# Tuning a nanobody against EngB

A phenylalanine on one strand of the target offers a partner both an aromatic ring to pack against and a backbone to hydrogen-bond with. The target is the probable GTP-binding protein EngB from an Acholeplasmataceae bacterium, and the binder is a 124-residue nanobody. All structures and outcomes here come from prediction, not measurement.

Target sequence: METKFLKSVFNMKQLDPKTLPEILLVGRSNVGKSSFINALLNRKNIARTSSTPGKTISLNYFQVSDGYFLVDAPGYGYAKRSKAMQDDFLNLMNSYLSLPNRIDLVLLLIDFRVGPTEDDLVMLNYLLERKLNFQIILTKADKVKMSERVKKLRMIEEKTYGIPHIITSAETKMGYNKVNELIKELITGGQNEK

Starting nanobody: QVQLQESGGGLVQAGGSLRLSCAASEHLDDFASLGWFRQAPGKEREFVAAIDVGDDKTYYADSVKGRFTISRDNAKRTQYLQMSSLKPEDTAVYYCAAQRFFSTSLEPSRFRYWGQGTQVTVSS

Structure prediction before any mutation:
């Protein structure tokens, strides 16, 4: 799997024409999004190269082989943002998420140990309102005892309206084959009987 | 490869009933949503009914609400469309569909997997 960083996008005028399927990653700060990206793409430190937390608000584009763009959004819920930076964040995210026919799939990362925070639920409801395709990813599964897993899953399912999820761990690579299989189905398109 | 196969179409008089079946090549719980669409000659494919796999919540087009019922049987890997009080304007090719990803969109473009279609003809 060959992957390269393409660019950071700070506003919609900087978007290039869509030439490949676009998969957006969203998640709360500290959900393990950088570790998820690095494990998904089988690369070290690819996700940390473009900005420091709280300073720069951008969408970071990675091209994965000739198959798709992986778009890394700024983590939401970062408490140390200035008002100006929070406004920049909201403007960027609202503008990007509102584009018609741009985003093929959103991966919504939720920390399995904590379950959905209020910020996660705000993002989830926004995805529902925009009618975007999305898949919930429960991260850090290696941090959850097997004896607690059923109870945590039931609580998560209740708060997320029974929406299906994939359980993952960047440490063990649990669930990554399933995520890659779903991405592969997306980029090859669905069957068309006509 | 996901395969969907419809059956149960045919000719029926107005006011009559039919049940369409759609067999899937894998467990229905592997999908986020299942649905039925239809296409009359010269028209665009339109939404008929859908069911969310997680909570079995159902959705219907206004034109069929109260007359059509979507359901599923996981043991048989089959979804169903029960059609009642059929009208000539229900005449169309009916397609079953499935989607891996969750979305509140009911547009045909959001469904990835489709059956071959089954003809339903309602005579007056």
């Amino acid at each position: 799997m060959e992957t390269k960083f393409l660019k950071s996008v700070f506003n919609m005028k900087q978007l290039d024409p869509k030439t490949l399927p676009e998969i957006l990653l969203v998640g709360r700060s500290n959900v393990g999004k950088s570790s998820f990206i690095n494990a998904l793409l089988n690369r070290k430190n690819i996700a940390r190269t473009s900005s420091t937390p709280g300073k720069t608000i951008s969408l970071n584009y990675f091209q994965v082989s000739d198959g798709y763009f992986l778009v890394d959004a700024p983590g939401y819920g970062y408490a140390k943002r200035s008002k100006a930076m929070q406004d920049d964040f909201l403007n960027l995210m609202n503008s990007y998420l509102s584009l018609p026919n741009r985003i093929d799939l959103v991966l919504l990362l939720i920390d399995f140990r904590v379950g959905p925070t209020e910020d996660d639920l705000v993002m989830l409801n926004y995805l529902l309102e925009r009618k975007l395709n999305f898949q919930i990813i429960l991260t850090k599964a290696d941090k959850v005892k097997m004896s607690e897993r059923v109870k945590k899953l039931r609580m998560i399912e209740e708060k997320t309206y029974g929406i299906p999820h994939i359980i993952t761990s960047a440490e063990t690579k649990m669930g990554y084959n399933k995520v890659n299989e779903l991405i592969k189905e997306l980029i090859t398109g669905g069957q068309n009987e006509k | 490869q996901v395969q969907l196969q419809e059956s149960g179409g045919g000719l029926v008089q107005a006011g009559g009933s039919l049940r369409l079946s759609c067999a899937a090549s894998e467990h229905l719980d592997d999908f986020a949503s299942l649905g039925w669409f239809r296409q009359a000659p010269g028209k665009e494919r339109e939404f008929v009914a859908a069911i969310d796999v997680g909570d079995d919540k159902t959705y219907y087009a206004d034109s069929v609400k109260g007359r059509f019922t979507i359901s599923r049987d996981n043991a048989k890997r089959t979804q169903y469309l029960q059609m009642s009080s059929l009208k000539p304007e229900d005449t169309a090719v009916y397609y079953c569909a499935a989607q891996r990803f969750f979305s509140t969109s009911l547009e045909p473009s959001r469904f990835r997997y489709w059956g071959q279609g089954t003809q339903v003809t309602v005579s007056s």

Residues are numbered sequentially along each chain, not by an antibody scheme. That phenylalanine is target Phe134, and the nanobody reaches it through CDR3, its third binding loop. Every mutation is in the binder, and each candidate is made from the current lead, initially the starting design.

## 1. Phe101Leu + Ser103Thr

Against the current lead, Phe101Leu + Ser103Thr likely loses on binding by a wide margin. In the lead, Phe101 rests against target Leu105, Leu182 and Leu186, while Ser103 hydrogen-bonds to the backbone of target Lys131 and touches Asn133. The candidate cannot be placed reliably on the target, and the blame cannot be divided between its mutations.

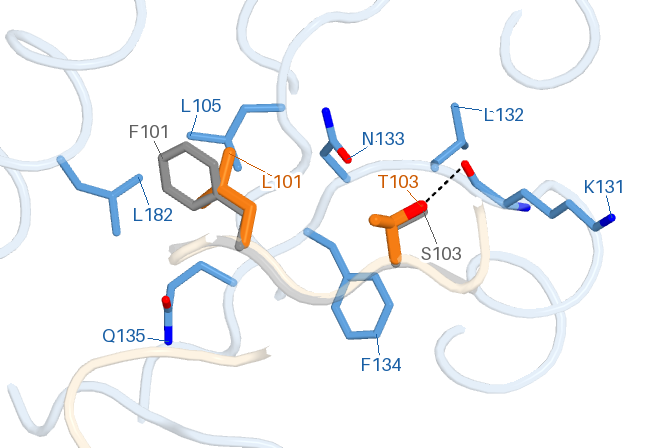
Phe101Leu + Ser103Thr, with old side chains gray, new ones orange and target residues, including Leu105, Lys131, Asn133 and Leu182, blue. Here and below, any dashes link polar atoms that lie close in one sampled model; the text follows the consensus of the predictions, so the two can differ.

## 2. Phe101Val

Compared with the current lead, the binder carrying Phe101Val shows a gain in predicted affinity. Valine keeps target Leu105 and Leu182, gives up Leu186 and picks up Asn133. Elsewhere, binder Arg110 loses its hydrogen bond to target Lys131, and binder Gln116 leaves target Glu193. A compact, branched side chain may fit this largely hydrophobic patch well enough to outweigh those losses. Val101 is carried forward.

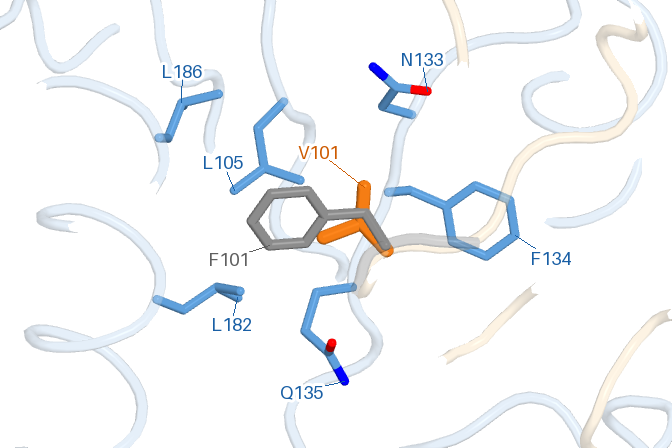
Phe101Val beside target Leu105, Asn133, Leu182 and Leu186.

## 3. Ser103Ala

Ser103Ala is predicted to make the nanobody bind much worse. Alanine lacks the hydroxyl that bonds to the backbone of target Lys131, and no dependable complex emerges. Since little else changes, that hydrogen bond probably helps anchor CDR3 to this target loop. Serine stays.

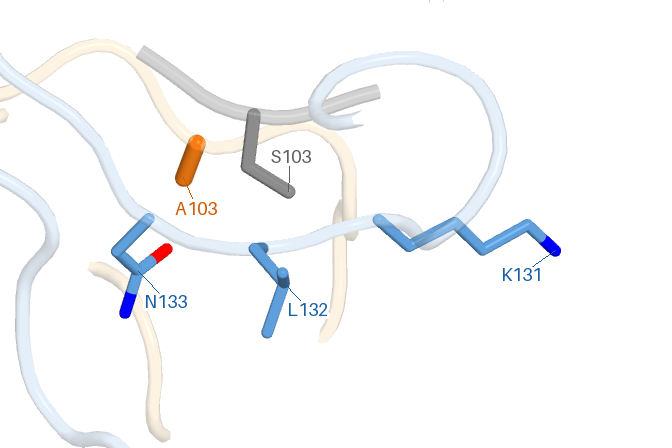
Ser103Ala beside target Lys131, Leu132 and Asn133.

## 4. Asp55Ile + Phe102Trp

In the modelled complex, Asp55Ile + Phe102Trp binds far less favorably than the current lead. Asp55, in CDR2, only grazes target Tyr161, whereas Phe102 sits against target Leu128, Phe134 and Ile163 and pairs its backbone with that of Phe134. The candidate has no trustworthy placement. Tryptophan may be too bulky here, but its effect cannot be separated from the isoleucine's, and both are dropped.

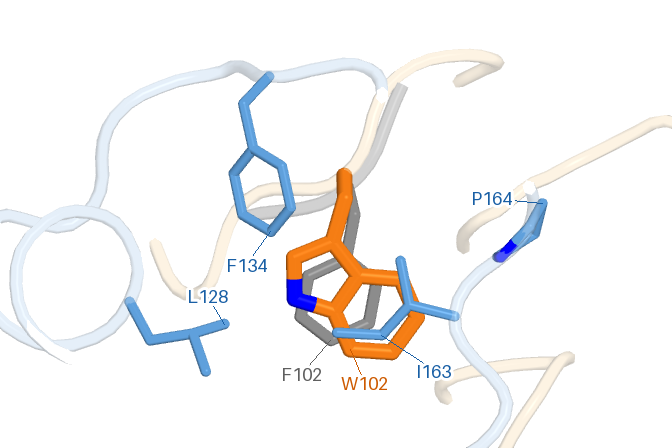
Phe102Trp among target Leu128, Phe134, Ile163 and Pro164.

## 5. Gly54Lys

The Gly54Lys variant is expected to keep about the affinity of the current lead. Glycine, in CDR2, hardly reaches target Gly162. Lysine lies along target Gly162 and Ile163 and hydrogen-bonds to the backbone of Tyr161. The cost of ordering a long, flexible side chain may cancel what those contacts offer. The lead is unchanged.

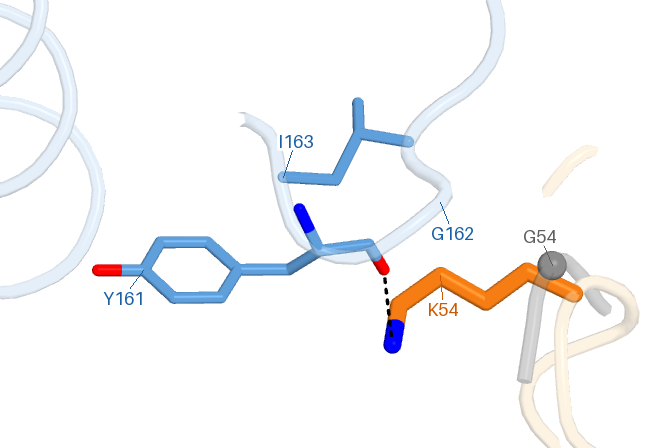
Gly54Lys beside target Tyr161, Gly162 and Ile163.

## 6. Tyr113Lys

Tyr113Lys reads as a non-event for predicted binding. Tyrosine, at the end of CDR3, hydrogen-bonds to target Glu185 and leans on Gly190, while lysine only brushes Glu185 and Asn192. Binder Ser105 also loses its packing against target Lys131. The tyrosine's contacts therefore seem replaceable, perhaps because a positive charge near the glutamate compensates. The lead keeps Tyr113.

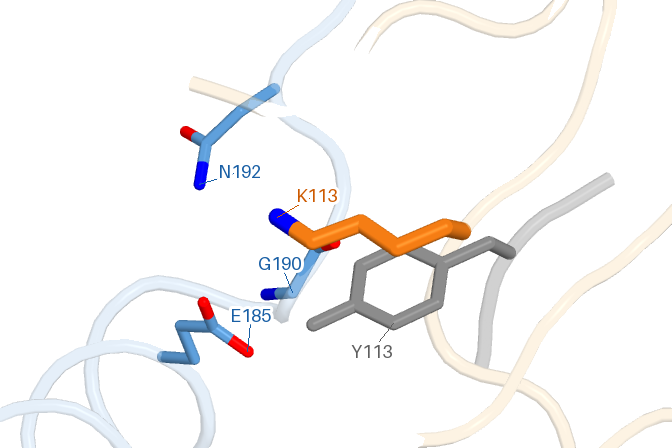
Tyr113Lys near target Glu185, Gly190 and Asn192.

## 7. Asp55Asn

Against the current lead, Asp55Asn likely wins on binding. A glancing contact with target Tyr161 becomes a hydrogen bond to its backbone. Asparagine is about the size of aspartate, but it is neutral and can donate a hydrogen bond to a backbone carbonyl, which plausibly explains the gain. Asn55 joins Val101 in the lead.

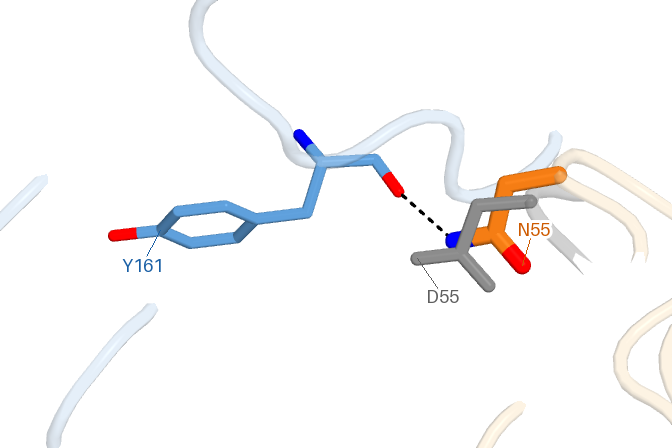
Asp55Asn beside target Tyr161.

## 8. Gly54Lys

Compared with the current lead, which now has Asn55, the binder carrying Gly54Lys shows a large loss of predicted affinity. Where glycine scarcely meets target Gly162, lysine packs against it and forms a salt bridge with target Glu157. These contacts do not explain the loss.

The same mutation is neutral beside Asp55, so the neighboring positions appear coupled, and Asn55 may depend on glycine's flexibility. A result obtained in one sequence need not transfer to another. Gly54 stays.

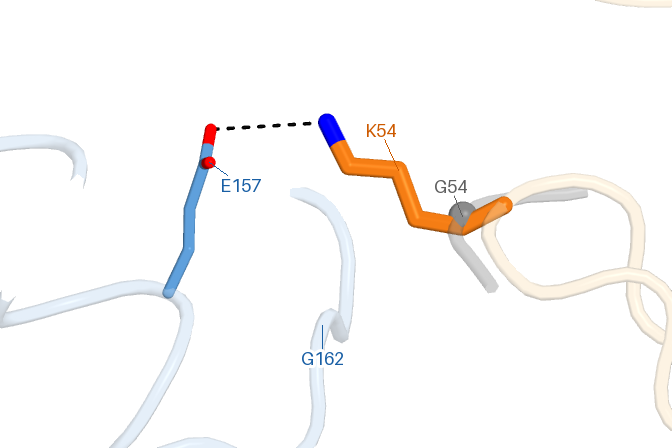
Gly54Lys beside target Glu157 and Gly162.

## 9. Phe102Leu

Phe102Leu is computed to make the nanobody bind much worse. Phenylalanine contacts target Leu128, Phe134 and Ile163, and with leucine the binder finds no convincing position. Hydrophobicity alone is apparently not enough here. Leucine's branched shape might disturb the backbone pairing with target Phe134, though there is no reliable structure to check. The mutation is discarded.

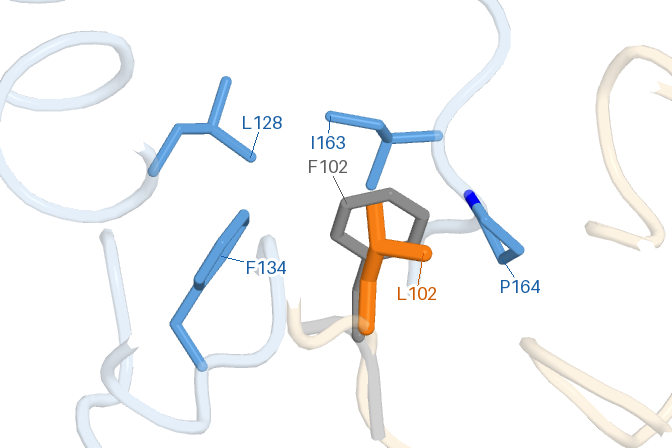
Phe102Leu among target Leu128, Phe134, Ile163 and Pro164.

## 10. Phe102Ser + Arg112Leu

In the modelled complex, Phe102Ser + Arg112Leu binds more favorably than the current lead. Ser102 gives up target Leu128 and Ile163 but keeps the packing and backbone hydrogen bond with Phe134. Arg112 only skims the target in the lead, whereas Leu112 settles against target Glu185, Gly189 and Gly190. Binder Ser103 also trades its contact with target Asn133 for a hydrogen bond to the backbone of Leu132.

Serine may leave room for backbone pairing while leucine improves packing at the end of the target helix. Neither is tested alone, so the credit belongs to the pair, and both are carried forward.

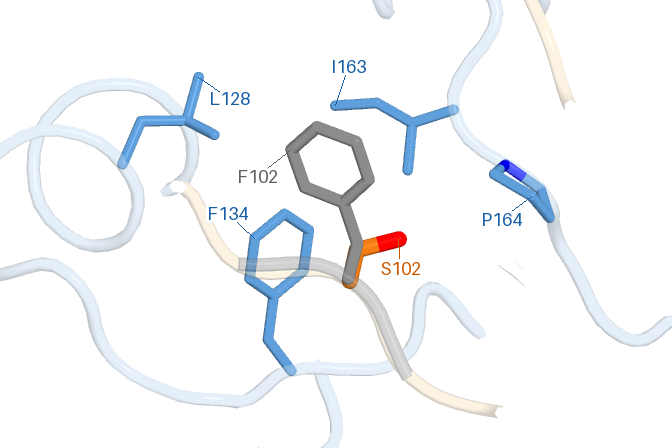
Phe102Ser among target Leu128, Phe134, Ile163 and Pro164.

## 11. Tyr113Pro

The Tyr113Pro variant is expected to lose a great deal of affinity. Proline cannot make tyrosine's hydrogen bond to target Glu185, and the binder's placement becomes uncertain. Lysine gives up that bond without an evident penalty in an earlier lead, so the likelier cause is proline's restricted backbone and missing amide hydrogen, which could distort the base of CDR3. Tyr113 stays.

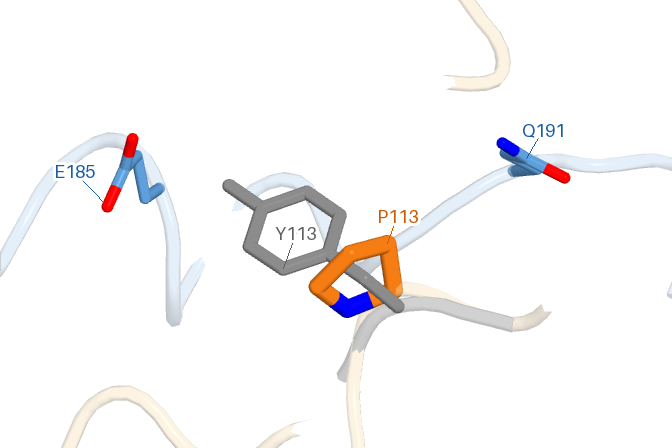
Tyr113Pro laid onto the earlier design's pose, near target Glu185 and Gln191.

## 12. Gln99Arg

Gln99Arg comes out as a gain for predicted binding. Glutamine makes only faint contact with target Leu186, and arginine has no lasting target contact at all. However, binder Arg110 regains its hydrogen bond to the backbone of target Lys131. The benefit may be indirect, through the shape of CDR3, since the new residue's own contacts cannot account for it. Arg99 enters the lead.

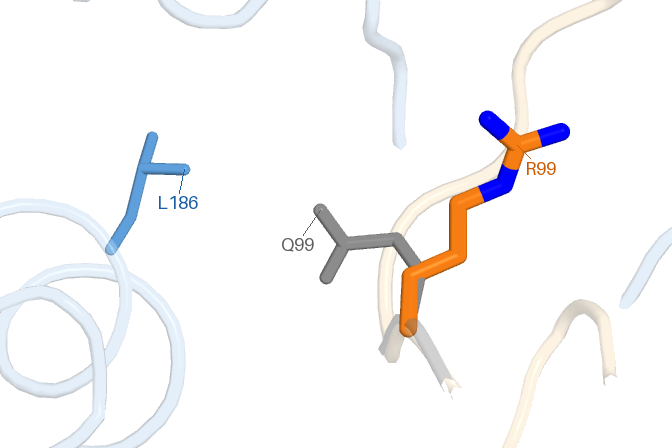
Gln99Arg with target Leu186.

## 13. Ser105Tyr

Against the current lead, Ser105Tyr likely loses heavily on binding. Serine, in CDR3, lies just within reach of target Lys131, while tyrosine both packs against it and hydrogen-bonds to it. The added contacts leave the loss unexplained, although a large ring could strain the neighboring stretch of the loop. Ser105 is kept.

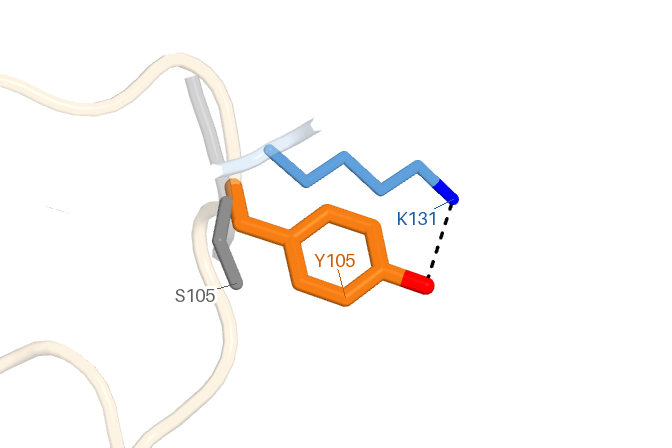
Ser105Tyr beside target Lys131.

## 14. Ser102Asn

Compared with the current lead, the binder carrying Ser102Asn shows a loss of predicted affinity. Asparagine preserves serine's contacts with target Phe134, adds a side-chain hydrogen bond to that residue's backbone and reaches target Ile163. Stripping water from an amide beside a hydrophobic patch may cost more than the new bond returns. The lead keeps Ser102.

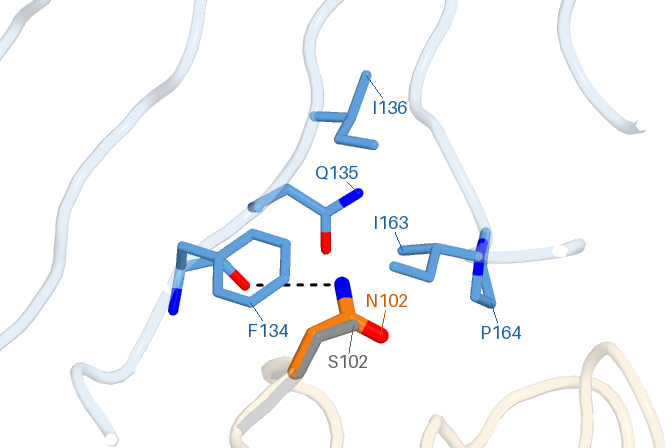
Ser102Asn among target Phe134, Gln135, Ile136, Ile163 and Pro164.

## 15. Ser103Leu + Tyr113Leu

Ser103Leu + Tyr113Leu is predicted to make the nanobody bind far worse. The mutations remove the hydroxyls that bond to the target's Lys131 backbone and Glu185, respectively, and no reliable complex results. Ser103Ala and Tyr113Lys make position 103 the stronger suspect, but this pair does not isolate it. Neither mutation is kept.

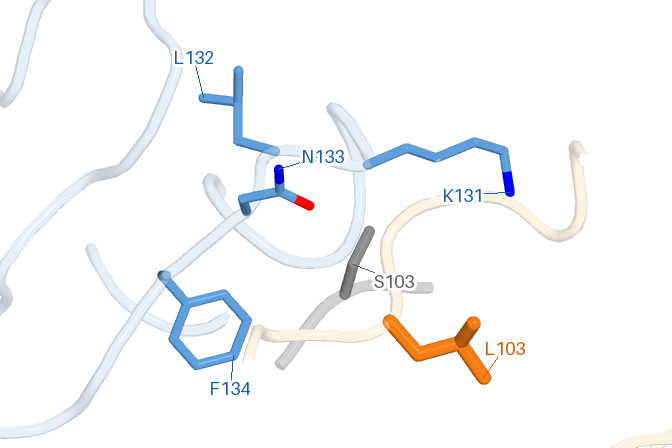
Ser103Leu laid onto the earlier design's pose, beside target Lys131, Leu132, Asn133 and Phe134.

## What EngB wants from a binder

The best design overall is candidate 12: QVQLQESGGGLVQAGGSLRLSCAASEHLDDFASLGWFRQAPGKEREFVAAIDVGNDKTYYADSVKGRFTISRDNAKRTQYLQMSSLKPEDTAVYYCAARRVSSTSLEPSRFLYWGQGTQVTVSS

It carries Asp55Asn + Gln99Arg + Phe101Val + Phe102Ser + Arg112Leu. Its interface is modelled with confidence, and it is predicted to bind far better than the starting nanobody.

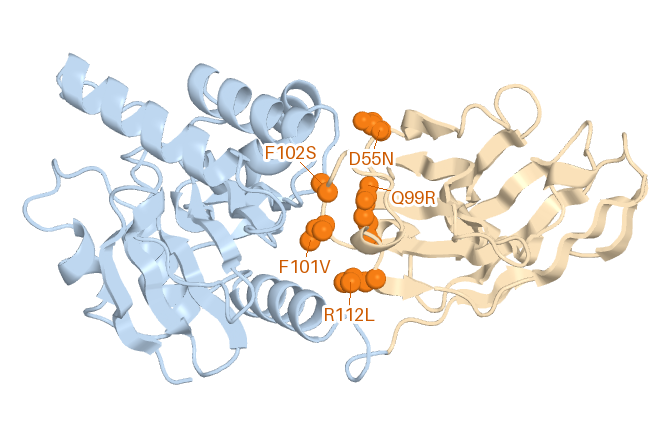
The final complex, with the target pale blue, the binder pale orange and side chains that differ from the start as orange spheres.

The predictions favor a binder that hydrogen-bonds to the target's backbone. In CDR3, Ser102 pairs with target Phe134, Ser103 and Arg110 bond to target Lys131, and Thr104 bonds to target Leu128. From CDR2, a neutral donor, Asn55, reaches target Tyr161. The small hydroxyl side chain at 103 looks especially important, since every candidate that replaces it fares far worse.

Alongside these bonds, the predictions favor compact hydrophobic packing from Val101 against target Leu105 and Leu182. Leu112 against target Leu186 and Gly189 is favored in combination with Ser102, and Arg99 seems to help indirectly. Target Glu185 receives a salt bridge from binder Arg100, which is never varied, and a hydrogen bond from Tyr113, where lysine is also tolerated.

On the binder, the predictions argue against proline at 113, tyrosine at 105, leucine or asparagine at 102, and lysine at 54 beside Asn55. Several of these add contacts and still lose, so the choices favored are those that appear to keep the loops well seated on the target's backbone.